Target, a bacterial metalloregulator ArsR/SmtB family transcription factor: MDDKLLDELSLRAEIFKAMGHPSRLLILDTLAVGPRPVTDLANLVGDNMSTVSRHLSVLRTAGLIDSRRSANQIFYYLKVPCLPRFSACIQAEVKNRRKSRREDGSEPKCTQDCGLGGLSCQEP

Starting nanobody (VHH) binder, numbered sequentially along the chain: QVQLVESGGGLVQSGDSLRLSCTASGRIDDFLLMGWYRQAPGKRRELVADIIRGGGTYYADSVKGRFTISRDNTKDTVYLQMNSLKPEDTAVYYCNAYDNLRVVQYWGKGTQVTVSS

All structures and binding effects described here were computational predictions, not experimental measurements.

## Candidate 1

The swaps p.Ile52Val/p.Tyr58Glu altered the binder's CDR2, where Ile52 had packed against target Leu26 and Leu44, and Tyr58 against target Asp40 and Leu44. The pair was predicted to worsen binding greatly relative to the starting design, which was retained. No reliable complex emerged. Valine may have underfilled the space beside the leucines, while glutamate may have been repelled by Asp40.

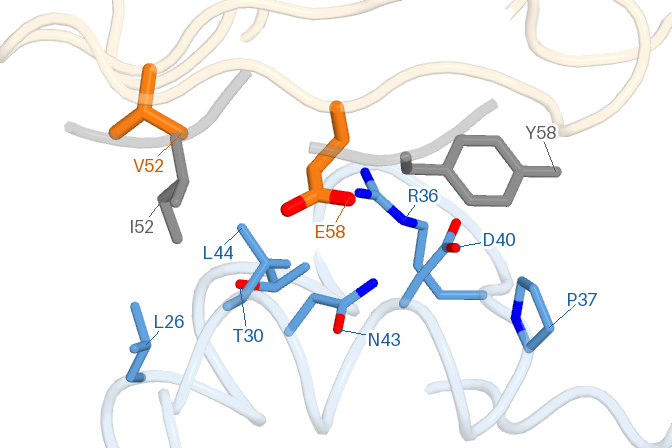
Close-up of p.Ile52Val/p.Tyr58Glu, with old side chains in gray, new ones in orange and target residues, including Leu26, Asp40 and Leu44, in blue. The close-ups each come from a single predicted structure, whose polar contacts are dashed; some don't hold up in repeat predictions, and the text doesn't count them.

## Candidate 2

In p.Ile52Leu/p.Leu101Ala/p.Val104Glu, a swap of Ile52, beside target Leu26 and Leu44, accompanied two in CDR3. There, Leu101 had rested on target Gln91 and Val104 had lacked a steady partner. The model suggested a far less potent binder than the starting design, and could not place it with confidence. Altered branching, lost nonpolar surface or the added charge could each have contributed.

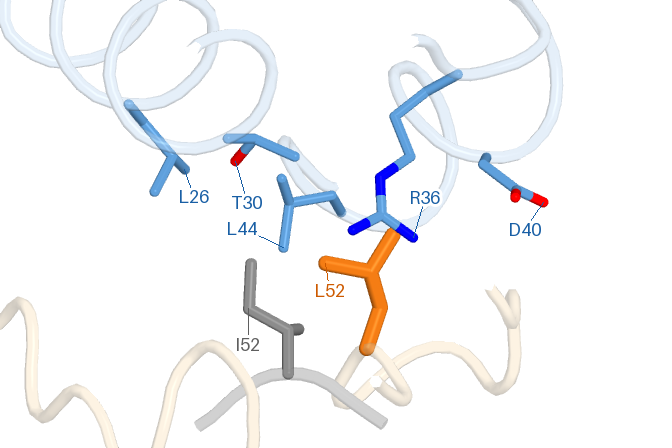
The p.Ile52Leu swap near target Leu26, Thr30 and Leu44.

## Candidate 3

Before p.Leu32Ser/p.Asp50Asn/p.Ile52Ser, binder Leu32 in CDR1 had lain against target Asp29, Asp50 in CDR2 had formed a salt bridge with target Arg36, and Ile52 had met target Leu26 and Leu44. On this prediction, binding was much weaker, and the starting design stood. The binding mode was uncertain, plausibly because two hydrophobic side chains and a charge pair were removed together.

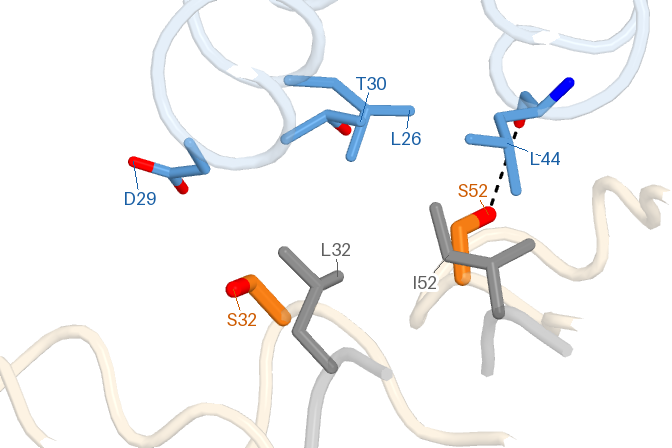
The p.Leu32Ser/p.Ile52Ser swaps with target Leu26, Asp29, Thr30 and Leu44.

## Candidate 4

The swaps p.Gly56Phe/p.Tyr58Ala moved aromatic bulk along CDR2. Gly56 had only grazed target Asn43 and Leu44, whereas Tyr58 had leaned on target Asp40 and Leu44. The pair was expected to strengthen binding greatly, and this became the best design so far.

Phe56 packed against target Leu44 and Gly46, and Ala58 kept both of the tyrosine's partners. A methyl group apparently sufficed at position 58, although the gain could have come from the new ring, relieved crowding or both.

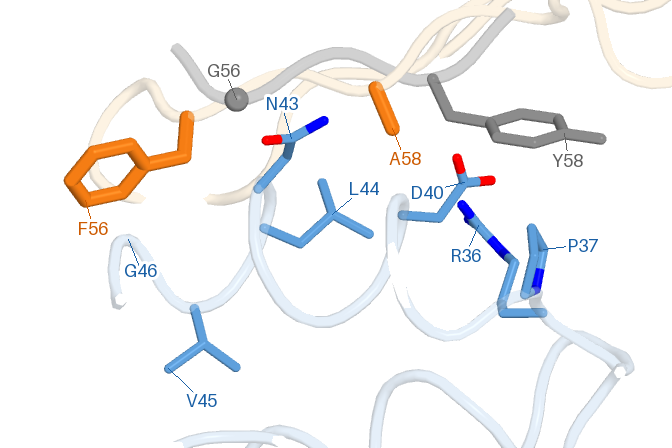
The p.Gly56Phe/p.Tyr58Ala swaps near target Asp40, Asn43, Leu44 and Gly46.

## Candidate 5

Made on candidate 4, p.Leu32Phe/p.Ile52Leu replaced the leucine touching target Asp29 and the isoleucine touching target Leu26 and Leu44. Under this variant, the modelled interaction was strongly disfavoured, and neither swap was kept. No dependable arrangement was found. Both residues remained hydrophobic, suggesting that shape mattered at one or both sites.

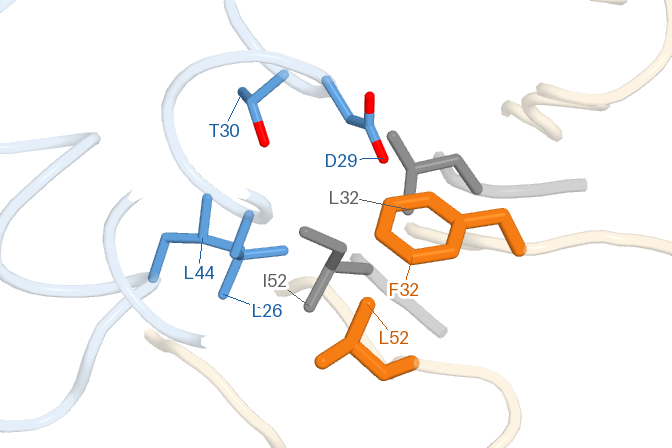
The p.Leu32Phe/p.Ile52Leu swaps with target Leu26, Asp29, Thr30 and Leu44.

## Candidate 6

The swaps p.Leu33Phe/p.Ile52Leu affected CDR1 Leu33, which had contacted target Thr30, and again Ile52, next to target Leu26 and Leu44. They rendered the binder far less potent than candidate 4 in the prediction, and were dropped. Its placement was unresolved. Every candidate carrying Leu52 had fared similarly, hinting that isoleucine's branching fitted better, although that swap was never tested alone.

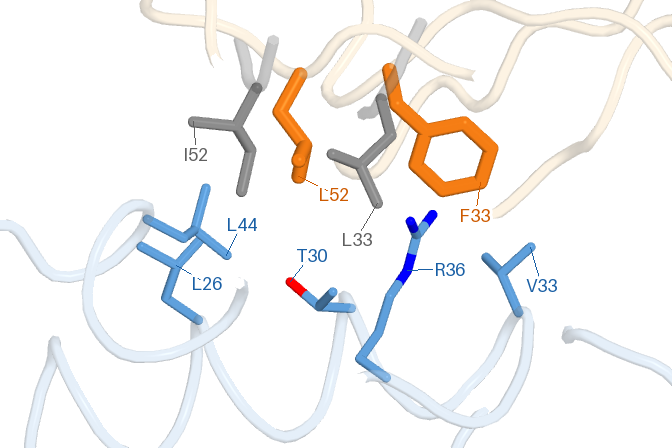
The p.Leu33Phe/p.Ile52Leu swaps near target Leu26, Thr30, Val33 and Leu44.

## Candidate 7

The combination p.Arg53Asn/p.Phe56Gly/p.Gln105Arg spanned two binder loops. In CDR2, Arg53 had made no consistent contact and Phe56 had covered target Leu44 and Gly46; in CDR3, Gln105 had brushed target Val33. Together the swaps improved predicted binding over candidate 4, and all were carried forward in the best design so far.

Gly56 formed a backbone-to-backbone hydrogen bond with target Leu44, Arg105 hydrogen-bonded to the backbone of target Val33, and Asn53 found no steady partner. Elsewhere, binder Leu33 shifted from target Thr30 to Val33, and binder Leu101 gained a backbone hydrogen bond to target Gln112. These bonds may have supplied the gain, but no swap could be credited individually. The ring at position 56 appeared dispensable in this setting.

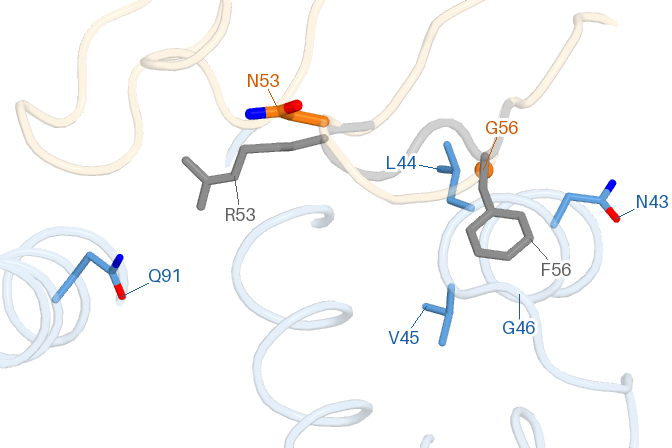
The p.Arg53Asn/p.Phe56Gly swaps with target Asn43, Leu44, Gly46 and Gln91.

## Candidate 8

The CDR2 swaps p.Asp50Phe/p.Ile52Thr/p.Tyr59Arg replaced the salt-bridge partner of target Arg36, the isoleucine against target Leu26 and Leu44, and a tyrosine that had scarcely reached target Asp40. The model indicated much lower potency than for candidate 7, which was retained.

Phe50 lay against target Thr30, Arg36 and Leu44, Thr52 kept only Leu44, and Arg59 remained peripheral. Binder Gly56 lost its hydrogen bond, and binder Leu101 lost a contact with target Lys95. Aromatic packing probably could not compensate for the missing charge pair and these other losses.

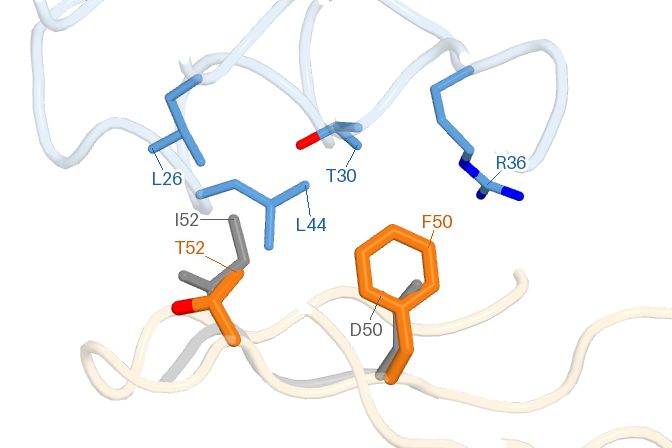
The p.Asp50Phe/p.Ile52Thr swaps with target Leu26, Thr30, Arg36 and Leu44.

## Candidate 9

Before p.Ala58Lys/p.Tyr98His, binder Ala58 had sat against target Asp40 and Leu44, and CDR3 Tyr98 against target Ala32 and Val33. On this prediction, binding was far weaker than for candidate 7, with no trustworthy bound structure. Despite the nearby acid, lysine may have been too long, and the smaller, more polar histidine may have covered the nonpolar patch poorly.

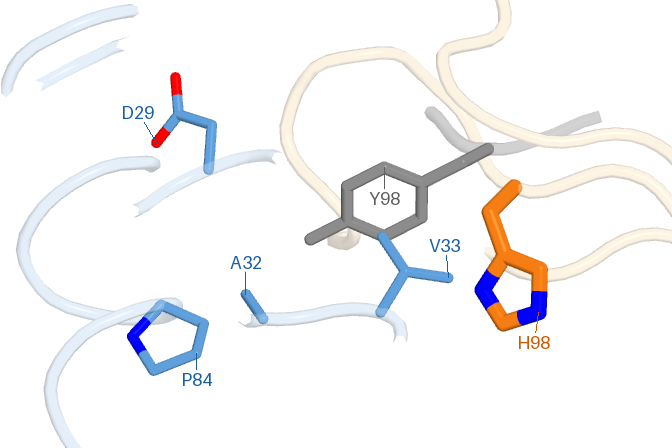
The p.Tyr98His swap with target Asp29, Ala32, Val33 and Pro84.

## Candidate 10

The pair p.Leu32Tyr/p.Asp50Asn changed the leucine resting on target Asp29 and the aspartate paired with target Arg36. It was expected to weaken binding greatly and was not kept.

Tyr32 packed against target Asp29 and Thr30, with hydrogen bonds to Thr30 and the target Leu26 backbone. Asn50 still hydrogen-bonded to Arg36 but offered no opposing charge. The added contacts seemingly did not repay the loss of the salt bridge, and tyrosine may have carried its own cost.

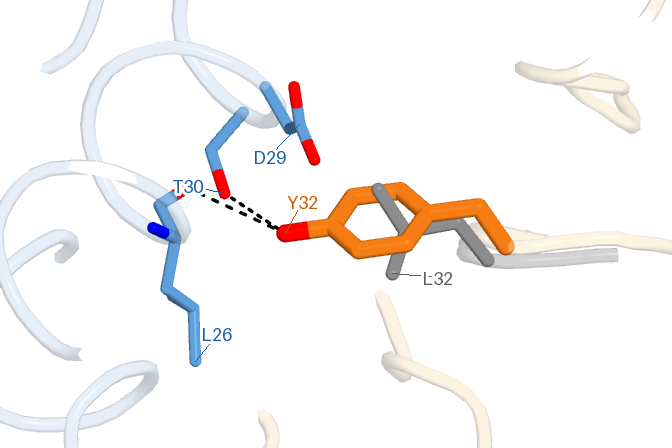
The p.Leu32Tyr swap with target Leu26, Asp29 and Thr30.

## Candidate 11

The swaps p.Ala58Tyr/p.Arg105Gln restored two starting residues. Ala58 had touched target Asp40 and Leu44, and Arg105 had bonded to the target Val33 backbone. Under this variant, the computed interaction was strongly disfavoured relative to candidate 7.

Tyr58 kept the same partners, and Gln105 both bonded to and packed against Val33, but binder Leu101 lost its hydrogen bond to target Gln112. Local contacts did not explain the drop; bulk at position 58 may have shifted the binder, consistent with candidate 4.

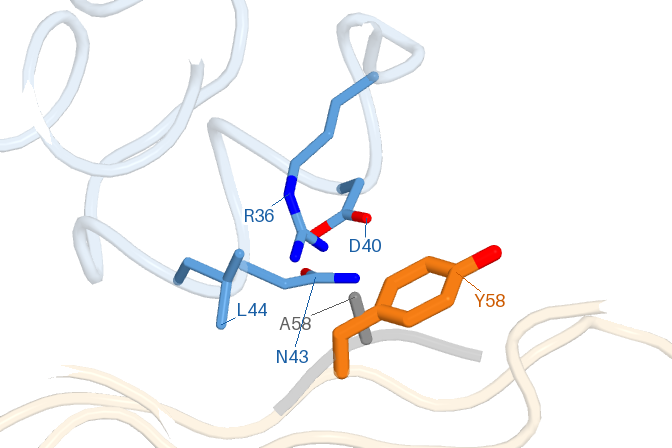
The p.Ala58Tyr swap with target Arg36, Asp40, Asn43 and Leu44.

## Candidate 12

The set p.Leu32His/p.Asp50Phe/p.Thr57Ser altered the binder's contact with target Asp29, its salt bridge to target Arg36, and a CDR2 threonine that had skimmed target Asn43 and Leu44. It rendered the binder far less potent in the model and was discarded.

His32 and Ser57 preserved their predecessors' contacts, while Phe50 met target Thr30, Arg36 and Leu44. Binder Leu101 again parted from target Lys95. Loss of the charge pair was the likeliest cause.

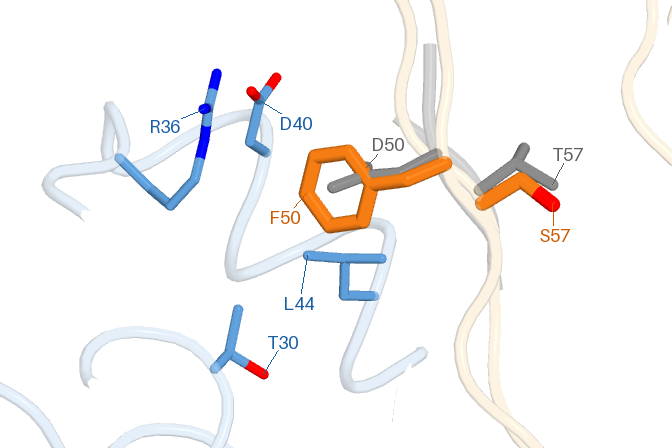
The p.Asp50Phe/p.Thr57Ser swaps with target Thr30, Arg36, Asp40 and Leu44.

## Candidate 13

The adjacent swaps p.Ala58Leu/p.Tyr59Arg replaced the alanine against target Asp40 and Leu44 and the tyrosine at the fringe of Asp40. They greatly worsened predicted binding, leaving candidate 7 in place.

Leu58 retained both partners, and Arg59 had no stable contact. Binder Asp30 gained a salt bridge with target Lys95, but binder Leu101 lost its bond to target Gln112. As with tyrosine and lysine, a larger residue at position 58 may have hindered a close approach.

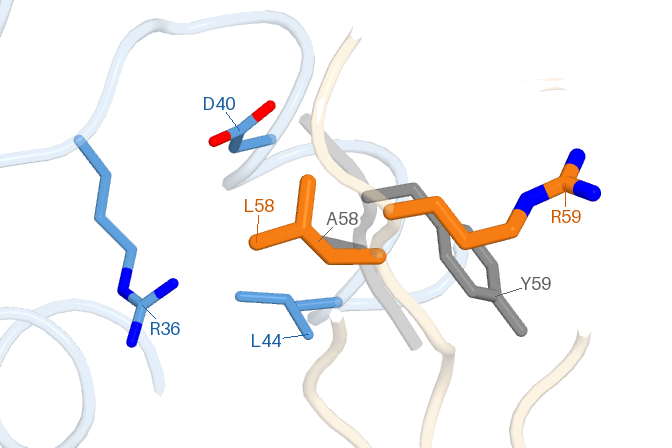
The p.Ala58Leu/p.Tyr59Arg swaps with target Arg36, Asp40 and Leu44.

## Candidate 14

Before p.Ile52Ala/p.Gly55Phe/p.Arg105Lys, binder Ile52 had engaged target Leu26 and Leu44, CDR2 Gly55 had grazed Leu44, and Arg105 had bonded to the target Val33 backbone. The model suggested a less potent binder than candidate 7, which was retained.

Ala52 hardly reached Leu44, Phe55 found no lasting partner, and Lys105 kept the hydrogen bond while packing against Val33. Binder Leu33 gained contact with target Leu44, but binder Gly56 lost its bond to that residue. A looser hold on the two target leucines probably contributed.

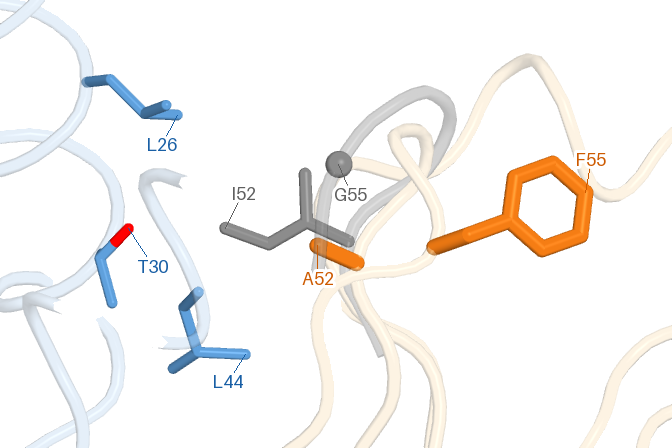
The p.Ile52Ala/p.Gly55Phe swaps with target Leu26, Thr30 and Leu44.

## Candidate 15

The set p.Ala58Tyr/p.Leu101Ala/p.Arg105Gln repeated the swaps of candidate 11, beside target Asp40, Leu44 and Val33, and also shortened Leu101. That leucine had packed along target Gln91, Ala92 and Lys95 and made a backbone hydrogen bond to target Gln112. On this prediction, binding was much weaker than for candidate 7.

Tyr58 still met Asp40 and Leu44, but Ala101 kept only Gln91, and Gln105 merely brushed Val33. Reduced packing may have mattered, although the other two swaps had already caused a large predicted loss without Ala101.

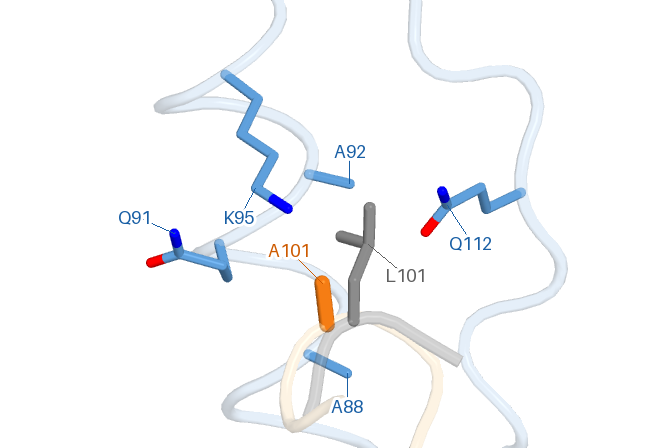
The p.Leu101Ala swap near target Gln91, Ala92, Lys95 and Gln112.

## Candidate 16

The pair p.Leu32Tyr/p.Tyr59Lys replaced the leucine on target Asp29 and the tyrosine in marginal contact with target Asp40. Under this variant, the modelled interaction was disfavoured, and candidate 7 stood.

Tyr32 made the same packing contacts and hydrogen bonds as in candidate 10, and Lys59 stayed marginal. However, binder Tyr98 lost target Ala32, and binder Leu101 lost its bond to target Gln112, so accommodating tyrosine may have disturbed CDR3. The loss was milder than in candidate 10, possibly because binder Asp50 remained.

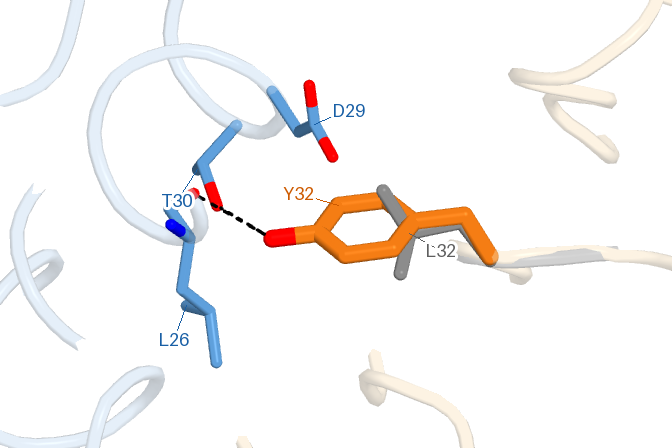
The p.Leu32Tyr swap beside target Leu26, Asp29 and Thr30.

## Candidate 17

Before p.Gly56Leu/p.Tyr98Phe/p.Leu101His, binder Gly56 had bonded to the target Leu44 backbone, Tyr98 had covered target Ala32 and Val33, and Leu101 had engaged target Gln91, Ala92, Lys95 and Gln112. The swaps were predicted to render the binder far less potent and were not adopted.

No convincing complex was obtained, leaving the cause open. Position 56 had earlier accepted phenylalanine, so bulk there seemed an incomplete explanation; the missing hydroxyl at 98 or the polar ring at 101 may have contributed.

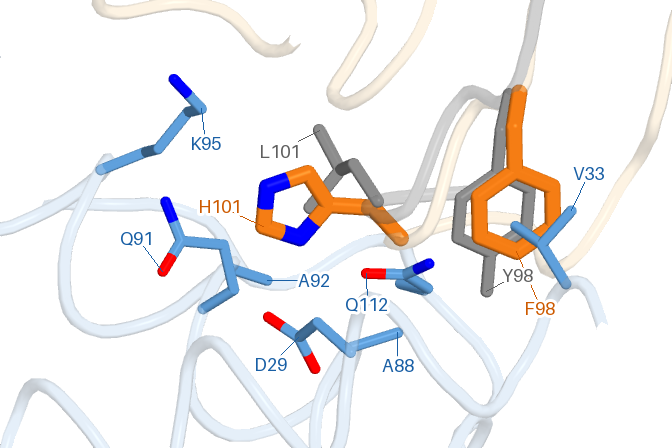
The p.Tyr98Phe/p.Leu101His swaps laid onto the earlier design's pose, with target Val33, Gln91, Ala92, Lys95 and Gln112.

## Final design and target preferences

Candidate 7 was the best overall: QVQLVESGGGLVQSGDSLRLSCTASGRIDDFLLMGWYRQAPGKRRELVADIINGGGTAYADSVKGRFTISRDNTKDTVYLQMNSLKPEDTAVYYCNAYDNLRVVRYWGKGTQVTVSS

It differed from the start by p.Arg53Asn/p.Tyr58Ala/p.Gln105Arg and was predicted to bind far better, with a confidently modelled interface.

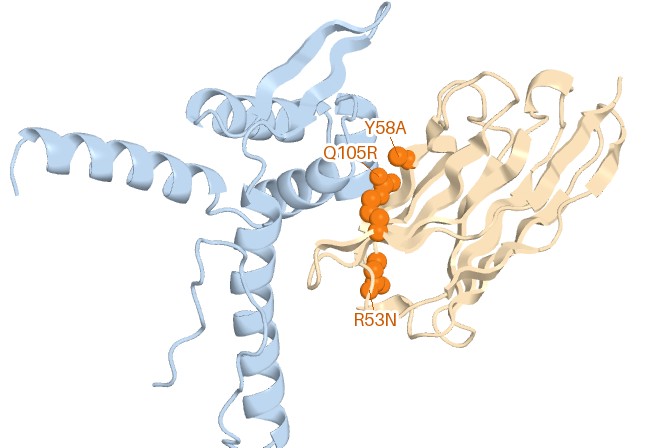
The whole final complex, with the target in pale blue, the binder in pale orange and side chains differing from the start as orange spheres.

Because swaps always came in groups, preferences at single positions remained inferences. In CDR2, the predictions favoured an acidic Asp50 opposite target Arg36, a hydrophobic, beta-branched Ile52 against target Leu26 and Leu44, and a small Ala58 against target Asp40 and Leu44. Binder Gly56 bonded to target Leu44 without needing a side chain. In CDR1, leucines at 32 and 33 suited target Asp29 and Val33.

In CDR3, the favoured arrangement placed aromatic Tyr98 over target Ala32 and Val33, aliphatic Leu101 along the target helix bearing Gln91, Ala92 and Lys95, and a long hydrogen-bond donor, Arg105, at the target Val33 backbone. Binder Val103 packed against target Pro84 and Arg85 but was never varied.

The predictions argued against neutralising binder position 50, reshaping or shrinking 52, enlarging 58, placing rings at 32 or 33, and making 101 small or polar. Extra local contacts did not help candidates that gave up the salt bridge to target Arg36 or existing CDR3 contacts.